# Antibody Fv mutations against a YCII-related domain-containing protein

Target, a bacterial YCII-related domain-containing protein: MKYFVVQMTCNEGRAQDVMIYAGEHIKWMLENIPKKMFIAAGPFINEKGEYDDGLCIVRAESREALEEILKTDPFYIRGIRNFTVREWDYHVDEGGYRIDFPPHLAEAWGVTPTPTKERIA

Starting Fv, numbered sequentially along each chain: VH: EVQLVESGGGLVQPGGSLRLSCAASGFTFSEYTMSWVRQAPGKGPEWVANIKAYSGRTHYVDSVKGRFTISRDNAKNSLYLQMNSLRAEDTAVYYCARNLWLVGVFEYWGQGTLVTVSS VL: DIQMTQSPSSLSASVGDRVTVTCRASEFSSILVNWYQQKPGKAPKVLIYANNVLESGVPSRFSGSGSGTDFTLTISSLQPEDFATYYCQQNRRYPWTFGQGTKLEIK

This is the structural model for those sequences.
């Protein structure tokens, strides 16, 4: 299993369609995306406080397998969003910051669950 | 079949404490965000607190912050709500609810347990 | 906090009628609304999530719509078992909040 960063970008002129079709997109995720595939996900917030683009950090067997799934997203099919996929070699910097991971994922990846403040001090 | 069964409600004086429990079955409890939702007599539901499945992060409605603590024991498939410094306005039926993982909708609810805070 | 205001507070309708319940959010932002049905003595039951996605096992006469701050639950042909109180709910921001409810009575 590999890790990927997926950035979803709203196509020009389609920002209003994100909220209109959000229910269809969410249903697609619930029906077609394994729950444990996503490590983190969320929308970006623009300067008006509105959602537009999205970001996911995911586990998948390959870029190709991940892209085949992402191409079935109603947002992609309807031309509302496009996506980019970059492989991410996840490392935890022991002197720095940590992502808020579920404990079982942190253990599997050798991530220390200790709060960053304590590690820096 | 998903089942959620609350217990621990009762009559308590203002300033008192109660601990609510919710026994879960029919699903992998450790994989779901869980909530407490309460409903005062004649009123609509009010979300009280949640606890995330994986991060364990908790959130509370402001009126209960510092007084209520949500917790879970995944080995026992159980959700808890420790309620301290109880007030008359905490009187309600308290429901255990399972959240849908993406949306935060309350997909399944228990039968509820009544908490009455009265002198 | 996002307040959810429902209208009407109550209504009566006949079997077969088309019924509409509305819900308005106090803040104009990217909100998805969930809808619940509650019968006396029972816990609420989800009907619709994310504005317009029908929960499994819920009859197709229920539908949801809306965007911005205004959201609607519609029952296309009212049935006797639809007597209940209906609630909308948002989870865009903590605290998650419900509307005050709409009581539907069937003549």

All structures and binding effects here are computed predictions, with no laboratory measurement behind them.

## Heavy-chain S55K

Relative to the starting Fv, the first template, heavy-chain S55K seems to favor complex formation in the prediction. The CDR-H2 serine has no lasting contact with the target, while the longer lysine reaches target E94 and lies against it. A positive side chain plausibly suits this acidic loop residue, although no salt bridge forms between them. Light-chain L32 also loses contact with target A22. This design becomes the template.

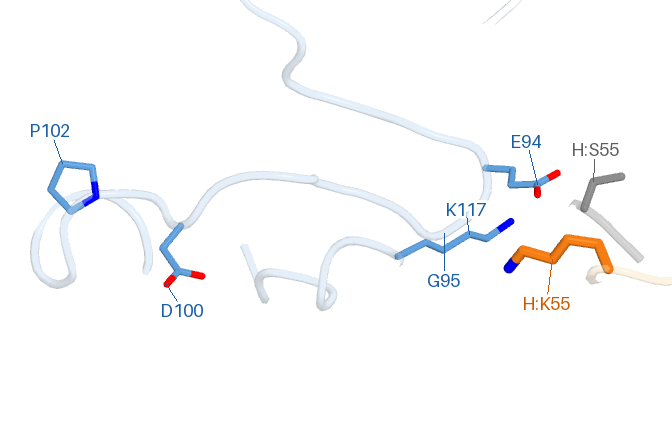
Heavy-chain S55K with target E94 and nearby residues, showing the old side chain in gray, the new one in orange and the target's residues in blue. Throughout, dashed lines are the polar contacts of just the one model drawn; a bond that most other predictions lack is treated as absent in the text.

## Heavy-chain L102I

For heavy-chain L102I, predicted affinity is essentially flat. Both leucine and isoleucine at this CDR-H3 position rest on target I26, M29 and L30. This hydrophobic helical patch appears to accept either branching pattern. The template keeps leucine.

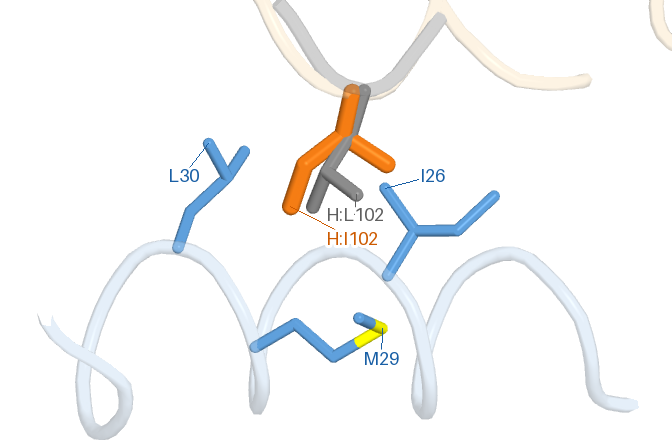
Heavy-chain L102I with target I26, M29 and L30.

## Light-chain N51V

With light-chain N51V in place, the binder is predicted to underperform the template. The CDR-L2 asparagine only grazes target M19, and valine makes no consistent contact. Elsewhere, light-chain L32 regains target A22, but heavy-chain L102 loses target I26. The cost may therefore come from a shift in the neighboring loops, and the mutation is dropped.

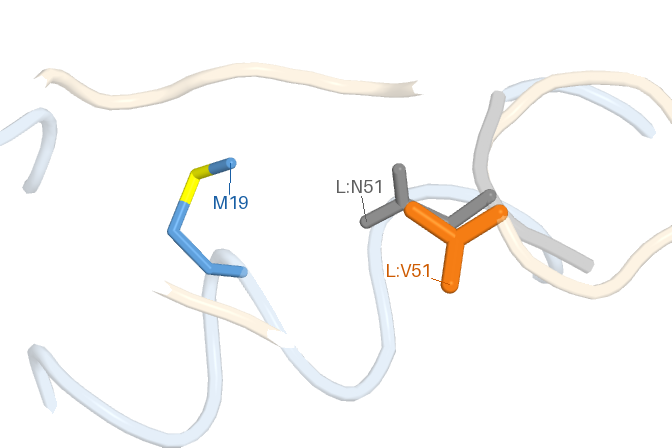
Light-chain N51V with target M19.

## Light-chain Y49T

Light-chain Y49T is predicted to strongly disfavor complex formation relative to the template. Although it is a framework residue, the tyrosine lies against target L30. With threonine, the binder cannot be placed reliably on the target, so its contacts are unknown. The short side chain probably cannot replace the ring's broad surface, and tyrosine stays.

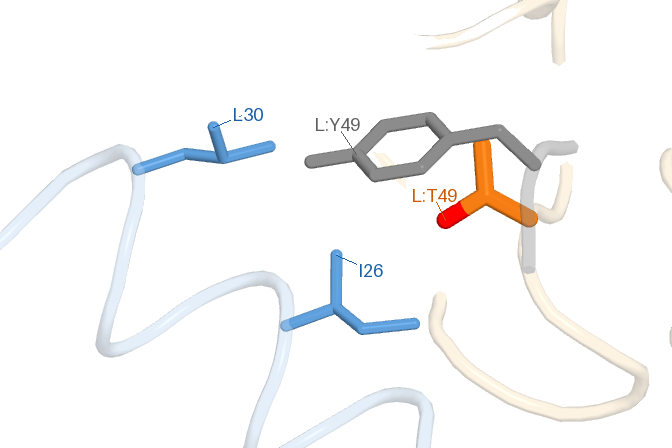
Light-chain Y49T with target I26 and L30.

## Light-chain L32P

Predicted affinity falls far below the template's with light-chain L32P. This CDR-L1 leucine contacts target M19, whereas the proline design has no dependable binding pose. Proline shortens the hydrophobic reach and constrains the backbone, and either effect could contribute. Leucine is retained.

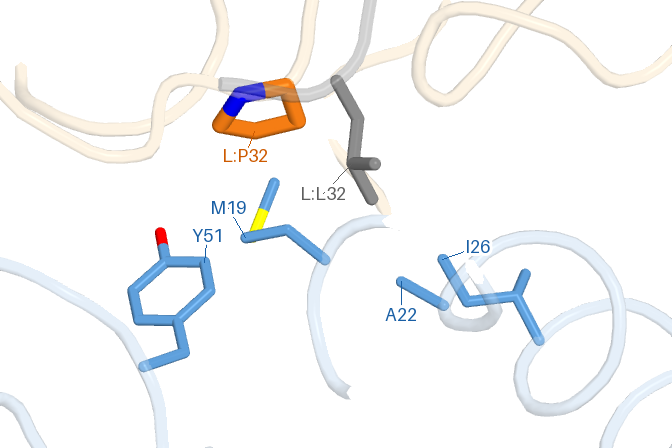
Light-chain L32P with target M19, A22, I26 and Y51.

## Light-chain S30E

Carrying light-chain S30E, the binder is expected to do worse than the template. The CDR-L1 serine sits against target M19, E50 and Y51 and hydrogen-bonds to the backbone of that tyrosine. Glutamate keeps these neighbors but loses the bond and brings a negative charge close to target E50. Both changes are likely to hurt, even though light-chain L32 picks up target A22. The template is unchanged.

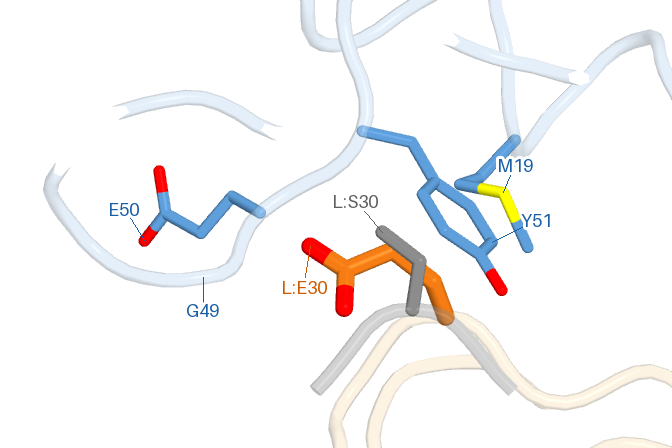
Light-chain S30E with target M19, G49, E50 and Y51.

## Heavy-chain Y54W

Relative to the template, heavy-chain Y54W seems to leave modelled complex formation about the same. Neither aromatic residue at this CDR-H2 position holds a contact with the target, so the larger ring apparently has nothing to add. The mutation is not carried forward.

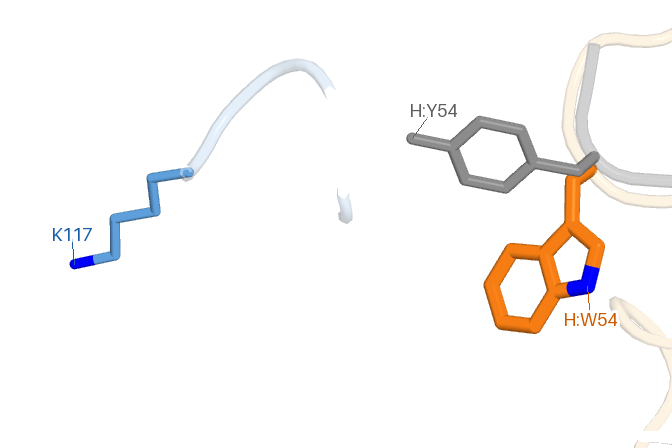
Heavy-chain Y54W with target K117.

## Light-chain I31V

Computed affinity goes down with light-chain I31V. Isoleucine and valine both just brush target M19, so the contacts do not explain the loss. The template keeps isoleucine at this CDR-L1 position.

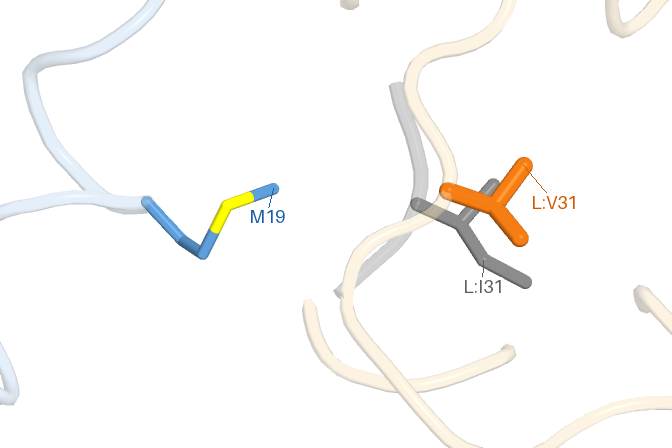
Light-chain I31V with target M19.

## Light-chain Y49K

With light-chain Y49K in place, the binder is predicted to fall far short of the template. As with threonine, replacing the tyrosine that covers target L30 leaves the complex without a trustworthy pose. Lysine is long, but flexible and charged. Together, the two mutations suggest that this spot needs a broad, largely nonpolar face, and tyrosine stays.

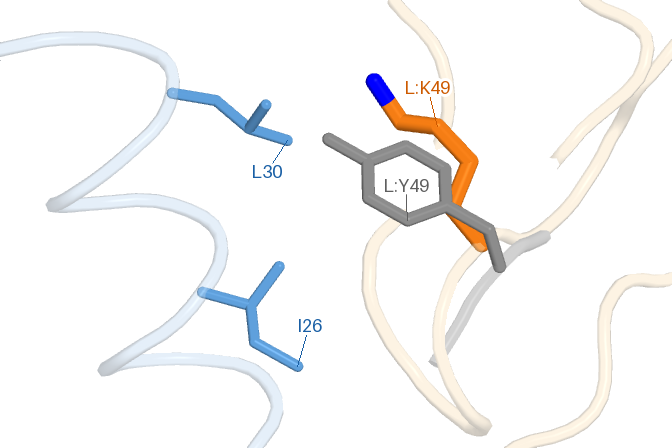
Light-chain Y49K with target I26 and L30.

## Heavy-chain W101E

Heavy-chain W101E appears to weigh heavily against complex formation in the prediction. The CDR-H3 tryptophan spans target L30, K35 and F38, while glutamate maintains none of these contacts and does not pair with the lysine. Heavy-chain E31 also loses its backbone hydrogen bond to target K35. The large ring likely both covers nonpolar surface and steadies the adjacent contact, and it remains in the template.

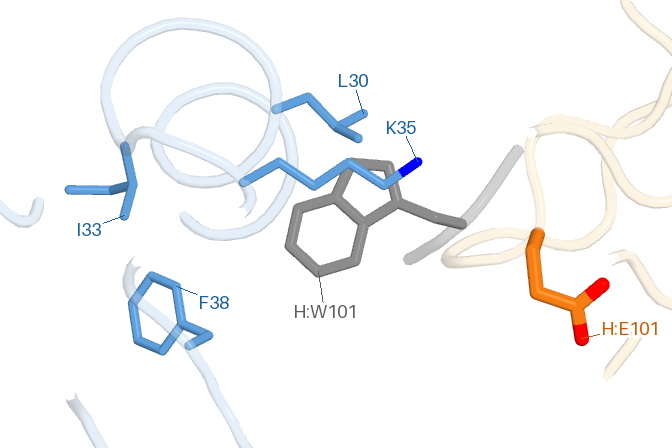
Heavy-chain W101E with target L30, I33, K35 and F38.

## Light-chain N52T

Predicted affinity holds roughly level with light-chain N52T. The CDR-L2 asparagine skims target I20 and G23, and threonine skims only G23. Such marginal contacts probably contribute little with either small polar residue. The template keeps asparagine.

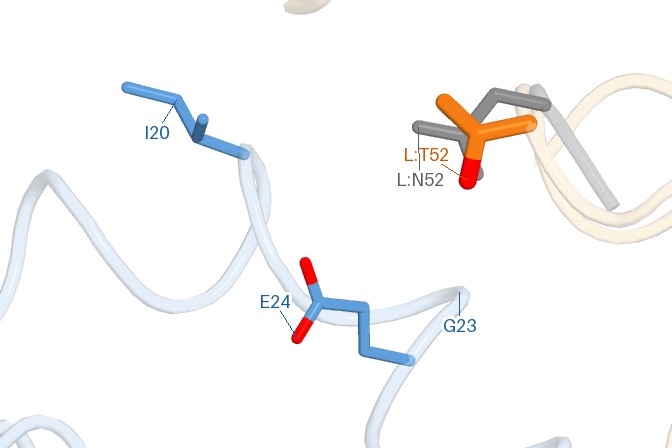
Light-chain N52T with target I20, G23 and E24.

## Light-chain R92G

With light-chain R92G, the binder is expected to trail the template. The CDR-L3 arginine lies along target Y51 and hydrogen-bonds to it, and glycine has no side chain to do either. Light-chain S30 also loses its bond to the backbone of target Y51, suggesting that the two binder residues hold this loop together. Arginine is retained.

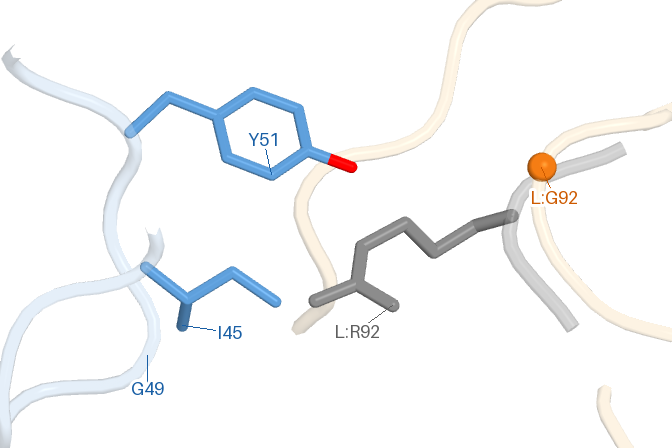
Light-chain R92G with target I45, G49 and Y51.

## Heavy-chain Y32E

Relative to the template, heavy-chain Y32E is predicted to favor complex formation. The CDR-H1 tyrosine hardly meets target K35, whereas glutamate forms a salt bridge with it. Turning a marginal contact into a charge pair is the likely source of the gain. Elsewhere, light-chain L32 regains target A22 and heavy-chain V103 loses target I26. This design, which also carries heavy-chain S55K, becomes the template.

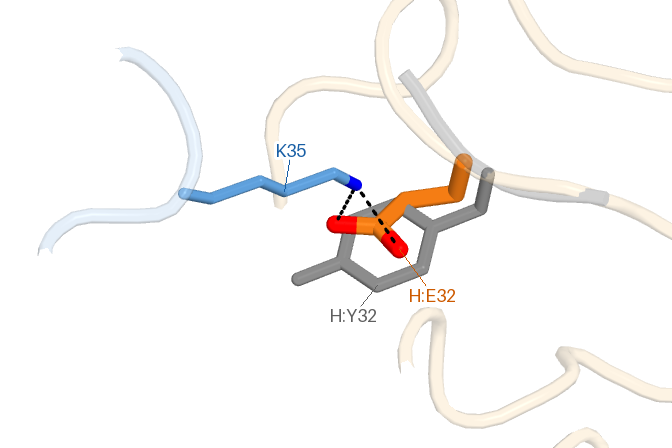
Heavy-chain Y32E with target K35.

## Light-chain L32D

Computed affinity drops steeply with light-chain L32D. In the current template, the leucine nestles against target M19 and A22, but with aspartate the binder's placement becomes uncertain. A carboxylate is a poor partner for these nonpolar residues. Since proline also fares badly, the shared cause is plausibly the loss of leucine's hydrophobic reach. Leucine stays.

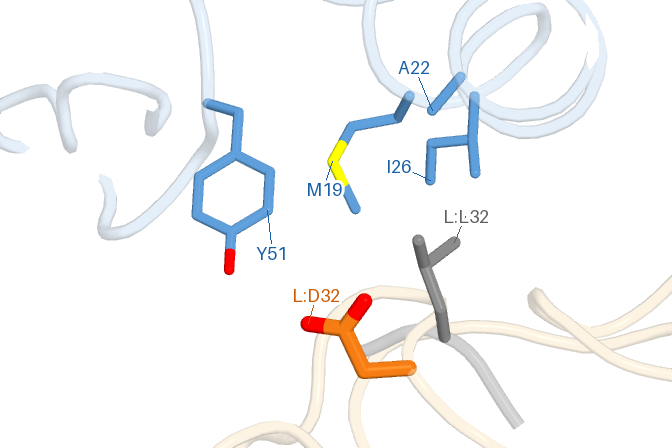
Light-chain L32D with target M19, A22, I26 and Y51.

## Light-chain S30I

With light-chain S30I in place, the binder is predicted to underperform the template. Isoleucine keeps serine's contacts with target M19 and Y51 and adds target E50, but cannot make the side-chain hydrogen bond to the Y51 backbone. Light-chain R92 also stops lying against target Y51. Glutamate loses the same bond, so the small hydroxyl side chain seems to matter more than added contact. The mutation is dropped.

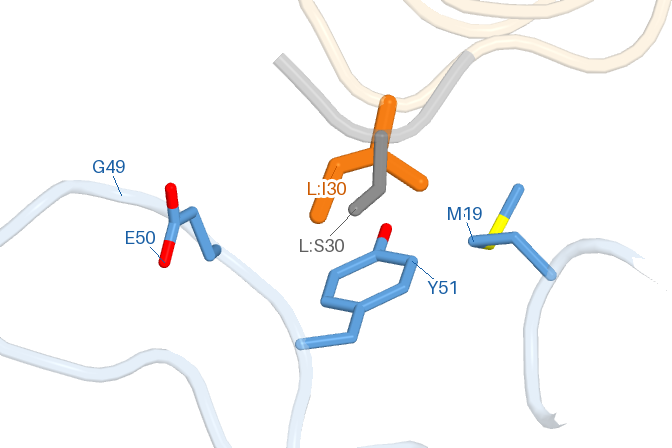
Light-chain S30I with target M19, G49, E50 and Y51.

## Final design

The best design combines heavy-chain S55K and Y32E and is predicted to bind far better than the starting Fv, with moderate confidence in its interface. In this model, heavy-chain R57 forms a salt bridge with target E94, while heavy-chain K55 no longer shows a steady contact, so the reason for the lysine's benefit remains uncertain.

Final sequence: VH: EVQLVESGGGLVQPGGSLRLSCAASGFTFSEETMSWVRQAPGKGPEWVANIKAYKGRTHYVDSVKGRFTISRDNAKNSLYLQMNSLRAEDTAVYYCARNLWLVGVFEYWGQGTLVTVSS VL: DIQMTQSPSSLSASVGDRVTVTCRASEFSSILVNWYQQKPGKAPKVLIYANNVLESGVPSRFSGSGSGTDFTLTISSLQPEDFATYYCQQNRRYPWTFGQGTKLEIK

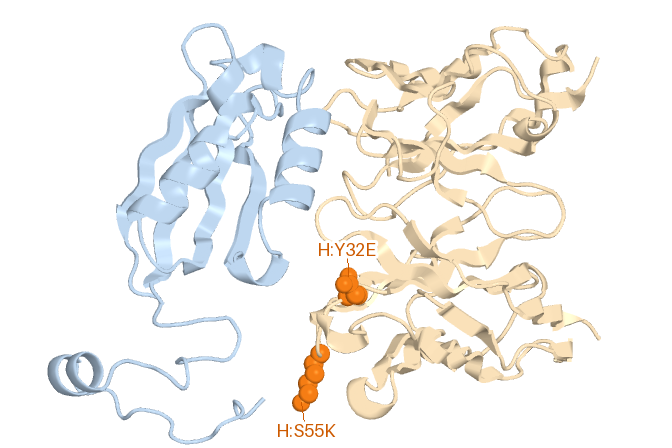
The whole final complex, with the target in pale blue, the binder in pale orange and the side chains that differ from the start as orange spheres.

## What the target wants from a binder

The predictions favor large hydrophobic side chains over the target's helical surface. Heavy-chain W101 covers target L30, K35 and F38, light-chain Y49 adds a ring against target L30, and light-chain L32 meets target M19 and A22. Heavy-chain position 102 takes leucine or isoleucine against target I26, M29 and L30. The short or charged replacements tried at heavy-chain 101 and light-chain 32 and 49 carry the largest predicted costs and are best avoided.

Around this core, the predictions favor specific polar partners: glutamate at heavy-chain 32 for target K35, and lysine at heavy-chain 55 near target E94. Target Y51 is best served by the hydrogen bonds of a small serine at light-chain 30 and an arginine at light-chain 92. Bulk or negative charge at light-chain 30 is disfavored, as is removing that arginine's side chain.

Sparse contact does not guarantee freedom to mutate. Heavy-chain 54 and light-chain 52 tolerate the conservative changes tried, but the predictions favor keeping light-chain I31 and N51.